The surface of Tilletia tubulin-specific chaperone A that the binder covers is mostly helical, with an adjoining stretch of loop near the N-terminus, and it mixes hydrophobic patches with polar and charged side chains. The binder is a nanobody of 117 residues, numbered sequentially along its chain rather than by an antibody scheme. All structures and outcomes here are computed predictions, not laboratory measurements.

Target sequence: MSNPILFEASSVGAQAANEAFDAYQHTLNKDADRLDHAEAKSQLIRKVRLIVDAAIDRFQEQNDDIVSPDARKEARTVAEEAVVTLLDSEGVRDLQATS

Starting nanobody: QVQLQESGGGLVQAGGSLRLSCAASGSISSIDAMGWYRQAPGKQRELVAVITKRVIVYADSVKGRFTISRDNAKNTVYLQMDSLRPEDTAVYYCNAFRFGEPIEDYWGQGTQVTVSS

In silico complex, binder last:
Amino acid sequence: MSNPILFEASSVGAQAANEAFDAYQHTLNKDADRLDHAEAKSQLIRKVRLIVDAAIDRFQEQNDDIVSPDARKEARTVAEEAVVTLLDSEGVRDLQATS
Amino acid sequence: QVQLQESGGGLVQAGGSLRLSCAASGSISSIDAMGWYRQAPGKQRELVAVITKRVIVYADSVKGRFTISRDNAKNTVYLQMDSLRPEDTAVYYCNAFRFGEPIEDYWGQGTQVTVSS
Repeated sequence: MSNPILFEASSVGAQAANEAFDAYQHTLNKDADRLDHAEAKSQLIRKVRLIVDAAIDRFQEQNDDIVSPDARKEARTVAEEAVVTLLDSEGVRDLQATS
Repeated sequence: QVQLQESGGGLVQAGGSLRLSCAASGSISSIDAMGWYRQAPGKQRELVAVITKRVIVYADSVKGRFTISRDNAKNTVYLQMDSLRPEDTAVYYCNAFRFGEPIEDYWGQGTQVTVSS
């Protein structure tokens, strides 16, 4: 049987990237200044790690079970890669679209 | 509660294409991610693709051949499968994931895809 936590790890990671990027866009719209790409990437990676870890903590509490180190790593990797991809493809244009 | 109904499976020759559909009903406004998983006989269920509001993730084995998409008006997720190979033969399951408190997931009954050489 496949590992259900590993499958949910990808969903957790992908959704964490969505949430981090939404929060990041809100912050930039508020400040009006452009951040450099490296700083934005660092902030987003830190944010997704916090969101993933919090989701894993909730899952473990809900189910009285432990998420494996491999599943935690997978969720973090998915989130970090996804949020960087979002920054590279959407960051500047989405900032300019606020009206 | 969320109910998922897959369709579109079948028999196809190698190199061919199929489009799977998964219609969601029930409390669908709370779903954060939808995806496709597959299981071949005697093997573990594995990720094929997951789609969220902004993010799509594919298994390495299907990148460039499969495309996941979502039609929010119809509450339906699709998997376009091109350049099919015999090793893609499996039961394909739709999944919906809620990233809330509680975290919940829902599964469809599966649809068979068979790729003959």

Initially, the nanobody's CDR2 lies against target residues A14, N18, F21 and L86, its CDR3 reaches from V12 to R58 and Q62, and its framework meets F7. Each mutant is built on, and compared with, the best design so far, called the reference. Mutated residues always belong to the nanobody, and the partners they touch to the target.

F99→Y adds a hydroxyl to a CDR3 ring that rests against V12, Q15, E19, I51 and A55. Assessed computationally, it looks like a downgrade. The tyrosine hydrogen-bonds to the backbone of I51 but leaves V12, and the framework loses its hold on target F7, which may outweigh the new bond.

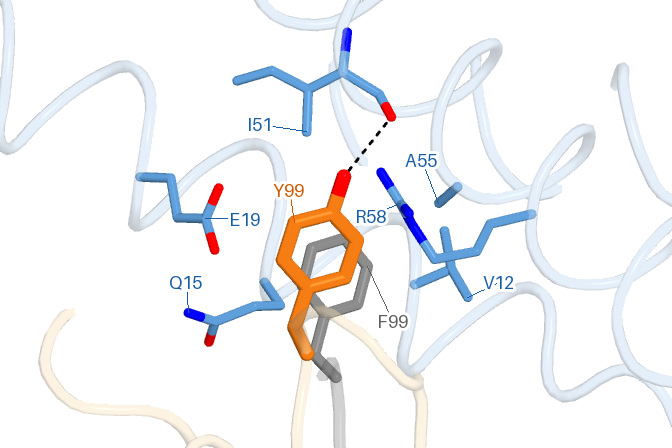
F99→Y beside target V12, Q15, E19, I51, A55 and R58, with the old side chain gray, the new one orange and the target's residues blue. These views use one predicted model apiece and draw its polar contacts as dashes; the discussion ignores those that don't recur across predictions.

D32→N and D105→Q together replace two acids: D32 in CDR1 touches Q15, and D105 in CDR3 sits against the like-charged E8. Relative to the reference, predicted binding is stronger, and both mutations are carried forward. N32 still touches Q15, Q105 hydrogen-bonds to the backbone of L6, and framework Y37 shifts from target F7 to E8. Relief of charge repulsion is a plausible cause, although neither mutation is tested alone.

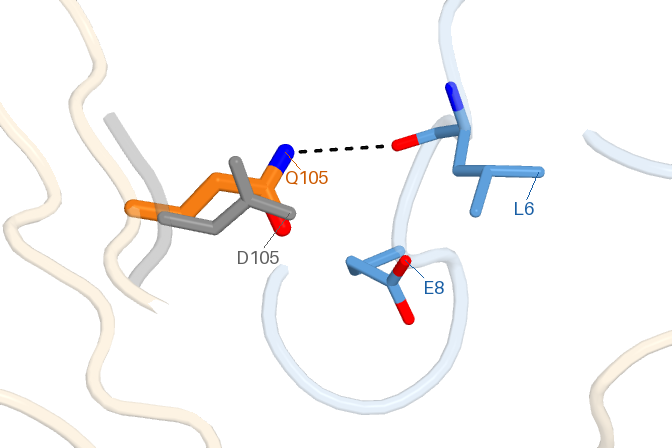
D105→Q with target L6 and E8.

K53→A shortens a CDR2 lysine that only grazes N18 and D22. The sequence containing it is predicted to bind about as tightly, and the reference stands. Alanine still brushes N18, so the long, charged side chain seems to contribute little in this background.

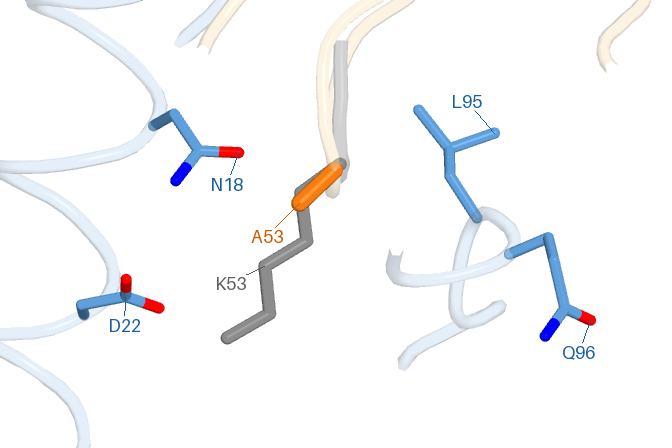
K53→A with target N18, D22, L95 and Q96.

T52→F enlarges a CDR2 residue that rests on A14 and hydrogen-bonds to N18. The mutant's predicted affinity decreases. The ring touches A14, Q15 and N18, but only the backbone now bonds to N18, and the nanobody's R54 loses its own grip on that residue. Bulk here probably displaces the loop.

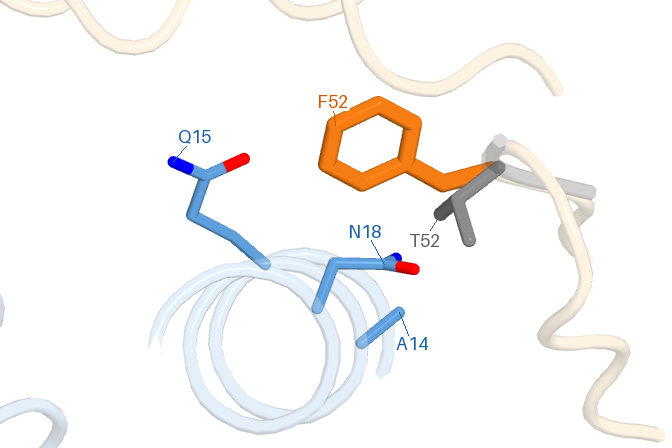
T52→F with target A14, Q15 and N18.

R54→T replaces a CDR2 arginine that lies against N18, F21 and L86, forms salt bridges with D22 and E90, and hydrogen-bonds to Q25 and, through its backbone, N18. Should the binder carry it, affinity is expected to fall. Threonine retains only hydrogen bonds to N18, apparently lacking the reach and charge to serve the other partners.

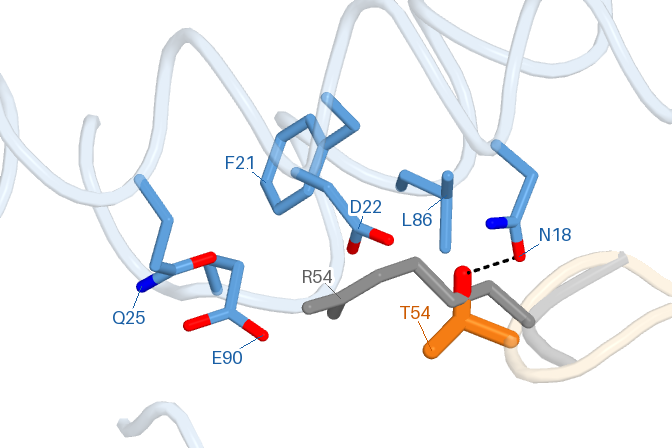
R54→T with target N18, F21, D22, Q25, L86 and E90.

A33→S and I103→T introduce hydroxyls in CDR1, where A33 grazes S11, and in CDR3, where I103 rests on A55 and bonds through its backbone to Q62. In the model, the pair looks like a step back. S33 has no stable partner, and T103 keeps the backbone bond but loses A55. Reduced hydrophobic contact may be responsible, though the two effects cannot be separated.

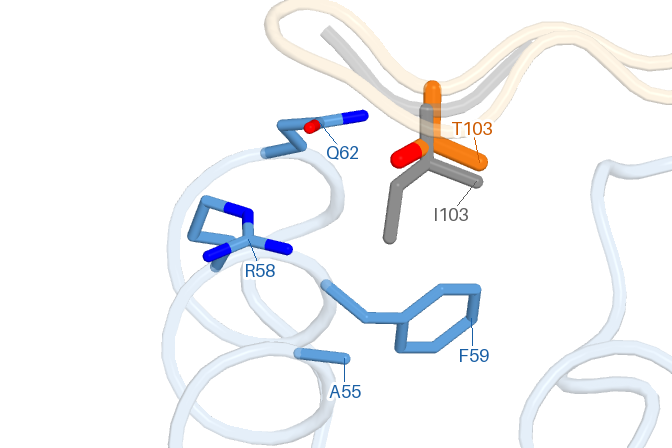
I103→T with target A55, R58, F59 and Q62.

V57→W puts a large ring where a CDR2 valine lightly meets A14 and V78. Against the reference, computed binding is weaker. Tryptophan does settle against V78, E81 and A82, so the contacts do not readily explain the loss.

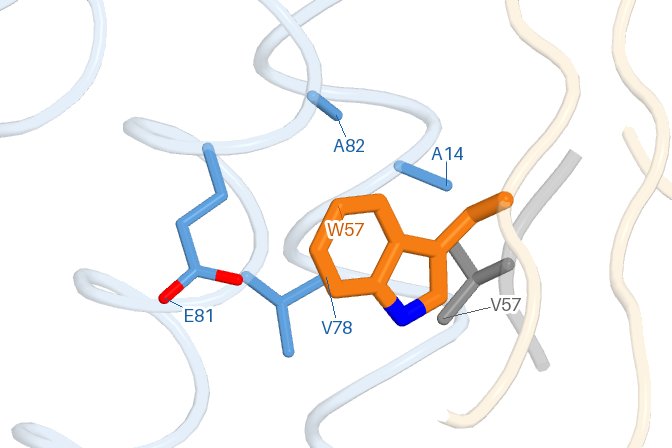
V57→W with target A14, V78, E81 and A82.

R54→N puts a short amide in place of the arginine that spans F21, L86 and the acids D22 and E90. This sequence is predicted to bind more loosely. Asparagine hydrogen-bonds to N18 and D22 and touches L86, but gives up F21, Q25 and the salt bridges. Neutral hydrogen bonds seem a poor substitute for a long, charged side chain.

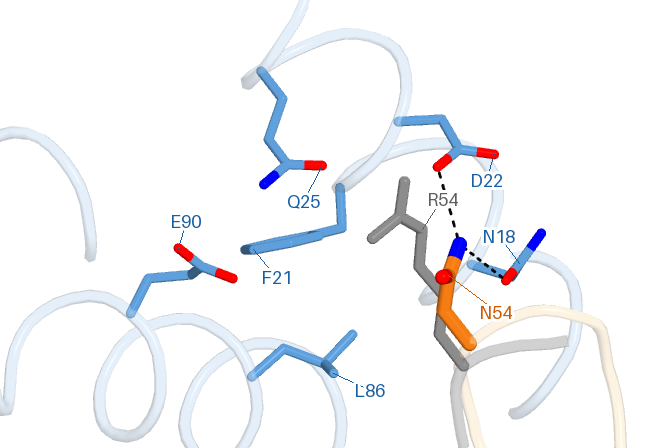
R54→N with target N18, F21, D22, Q25, L86 and E90.

G100→I adds a branched side chain to a CDR3 glycine whose backbone hydrogen-bonds to R58. The mutant's modelled affinity declines. Isoleucine only skims E19, the bond to R58 disappears, and the nanobody's P102 leaves Q62. The loop may need a backbone shape that glycine adopts more easily.

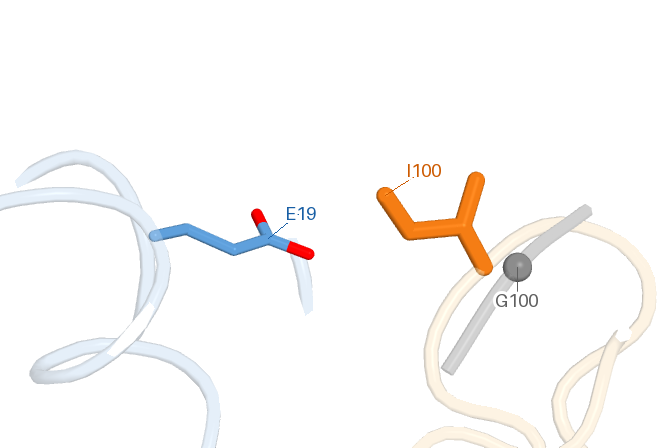
G100→I with target E19.

P102→G removes the CDR3 proline ring that leans on Q62. With this mutation, affinity is expected to drop. Glycine scarcely reaches Q62, and its flexibility probably makes the loop costlier to order on binding.

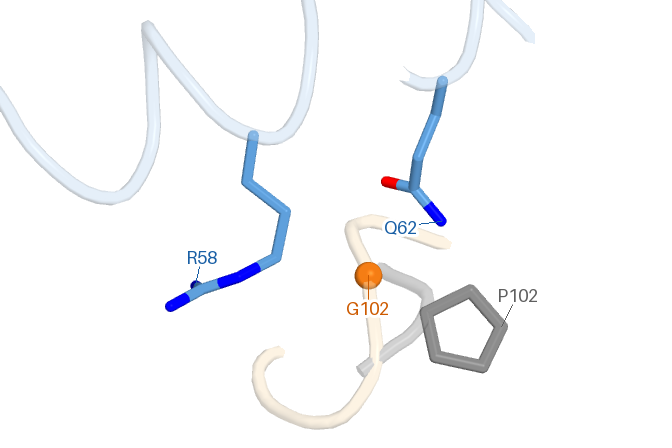
P102→G with target R58 and Q62.

T52→M offers a long, flexible side chain in place of the threonine that meets A14 and bonds to N18. Evaluated in silico, it looks like a severe downgrade, and the model cannot place the nanobody with confidence. No new contacts can be read, but together with the phenylalanine mutant this suggests a need for a small, hydrogen-bonding residue.

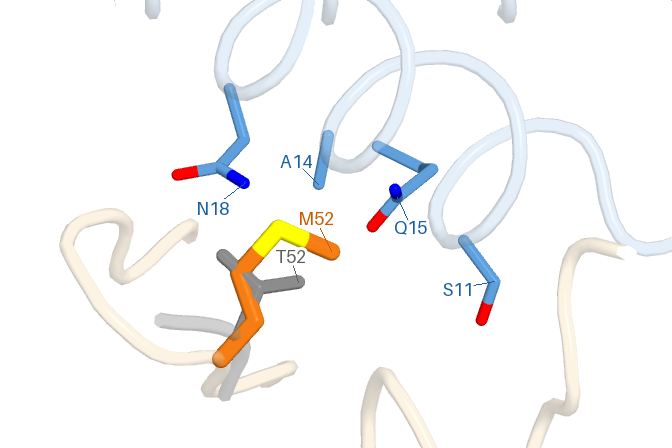
T52→M with target S11, A14, Q15 and N18.

F99→W enlarges the CDR3 ring lying against V12, Q15, E19, I51 and A55. Compared with the reference, predicted binding is weaker. Tryptophan gains a hydrogen bond to E19 but loses I51, while the nanobody's I103 loses its backbone bond to Q62. The larger ring may unsettle the rest of the loop.

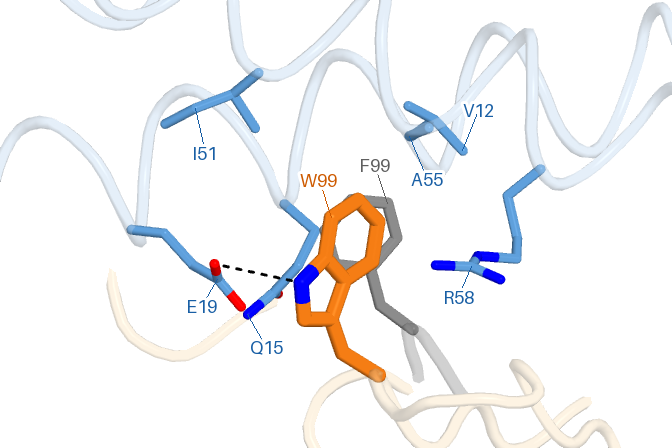
F99→W with target V12, Q15, E19, I51, A55 and R58.

F99→Y is now tested alongside N32 and Q105, with the phenylalanine touching the same partners as before. The resulting sequence is predicted to bind more tightly and becomes the reference. This time tyrosine hydrogen-bonds to S11 and lies against Q15 and F59. The reversal suggests that the earlier pair of mutations lets the ring find a more favorable position.

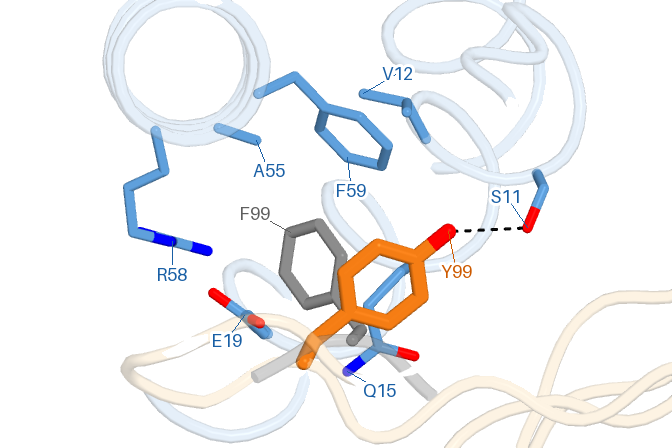
F99→Y with target S11, V12, Q15, E19, A55, R58 and F59.

E104→T alters a CDR3 glutamate that has no persistent contact with the target. The mutant's predicted affinity decreases sharply. Threonine has no partner either, yet the nanobody's L47 loses E8, and its V50 and Y99 lose S11. Direct contacts cannot account for this; E104 may support the loop's conformation.

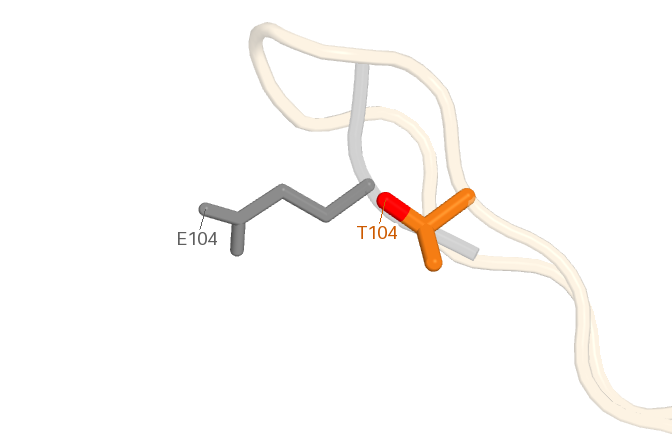
E104→T, with no target residue near enough to be drawn.

A33→H enlarges the CDR1 alanine that just reaches S11. Should the binder carry it, affinity is expected to rise, and this mutant becomes the reference. Histidine lies against Q15, and the nanobody's T52 and K53 gain contacts with N18, although Y99 loses its bond to S11. The ring plausibly fills space that neither alanine nor serine can.

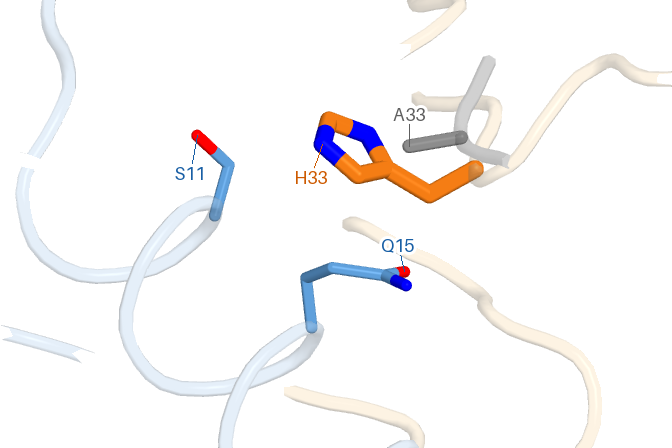
A33→H with target S11 and Q15.

R54→K and Y99→E change both CDR2 and CDR3: the arginine touches N18, F21 and L86 and pairs with D22, while the tyrosine lies against Q15 and F59. Checked computationally, the pair looks like a major downgrade, with no reliable binding mode. Lysine keeps the charge but lacks arginine's flat guanidinium group, and glutamate replaces an aromatic ring with an acid. Either or both could be responsible.

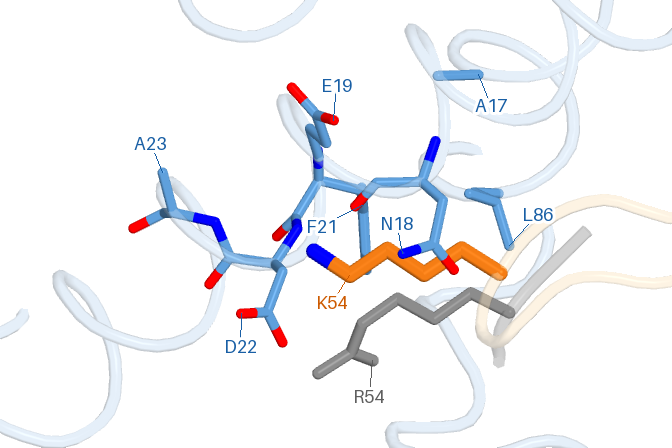
R54→K overlaid on the earlier design's pose, with target A17, N18, E19, F21, D22, A23 and L86.

R54→P replaces the same arginine, which also bonds to N18 through its backbone. Against the reference, predicted binding is far weaker, and the complex cannot be modelled with confidence. Proline lacks both the charge and the backbone amide hydrogen, and it may also distort CDR2.

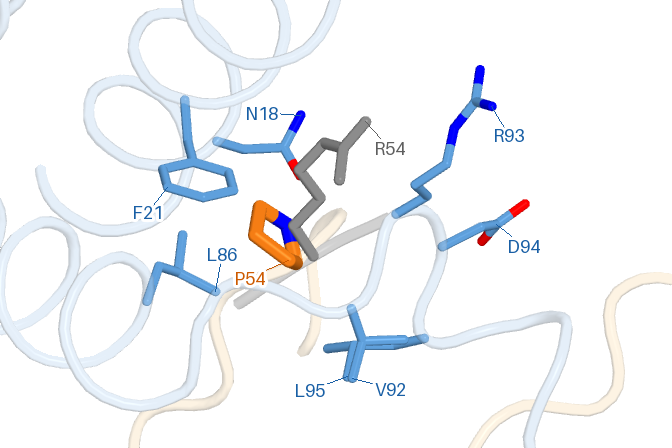
R54→P overlaid on the earlier design's pose, with target N18, F21, L86, V92, R93, D94 and L95.

The best design overall carries D32→N, A33→H, F99→Y and D105→Q. It is predicted to bind far better than the starting nanobody, and its interface is modelled with confidence.

Final nanobody: QVQLQESGGGLVQAGGSLRLSCAASGSISSINHMGWYRQAPGKQRELVAVITKRVIVYADSVKGRFTISRDNAKNTVYLQMDSLRPEDTAVYYCNAFRYGEPIEQYWGQGTQVTVSS

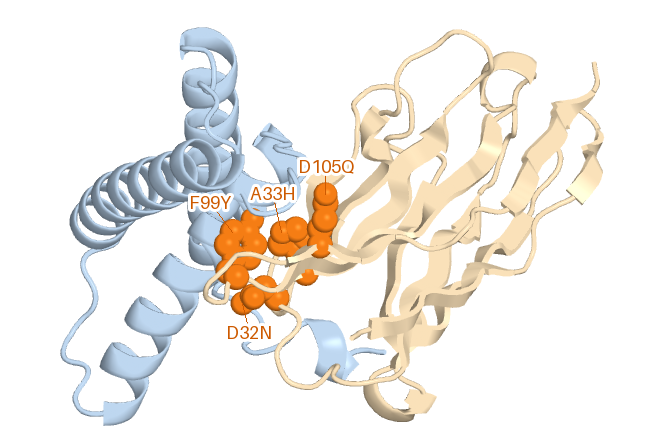
The final complex, with the target pale blue, the binder pale orange and the side chains that differ from the start as orange spheres.

For this target, the predictions favor a CDR2 anchored on the helix bearing N18. The binder's small, polar T52 suits target A14 and N18, and its R54 supplies both length against F21 and L86 and a positive charge for D22. Valine is preferred to tryptophan at binder position 57, whereas position 53 tolerates alanine. In CDR1, histidine at position 33 joins N32 against target Q15.

In CDR3, the predictions favor a single aromatic ring at position 99, with tyrosine preferred once N32 and Q105 are present. They also favor keeping G100, P102 and, more tentatively, the hydrophobic I103 along target R58, F59 and Q62, with a neutral amide at position 105 near target L6 and E8. The changes to avoid are bulk at binder position 52, loss of the arginine at 54, disruption of the glycine and proline in CDR3, and probably an acid facing E8. The binder's E104 is best retained as well, even though it has no stable contact with the target.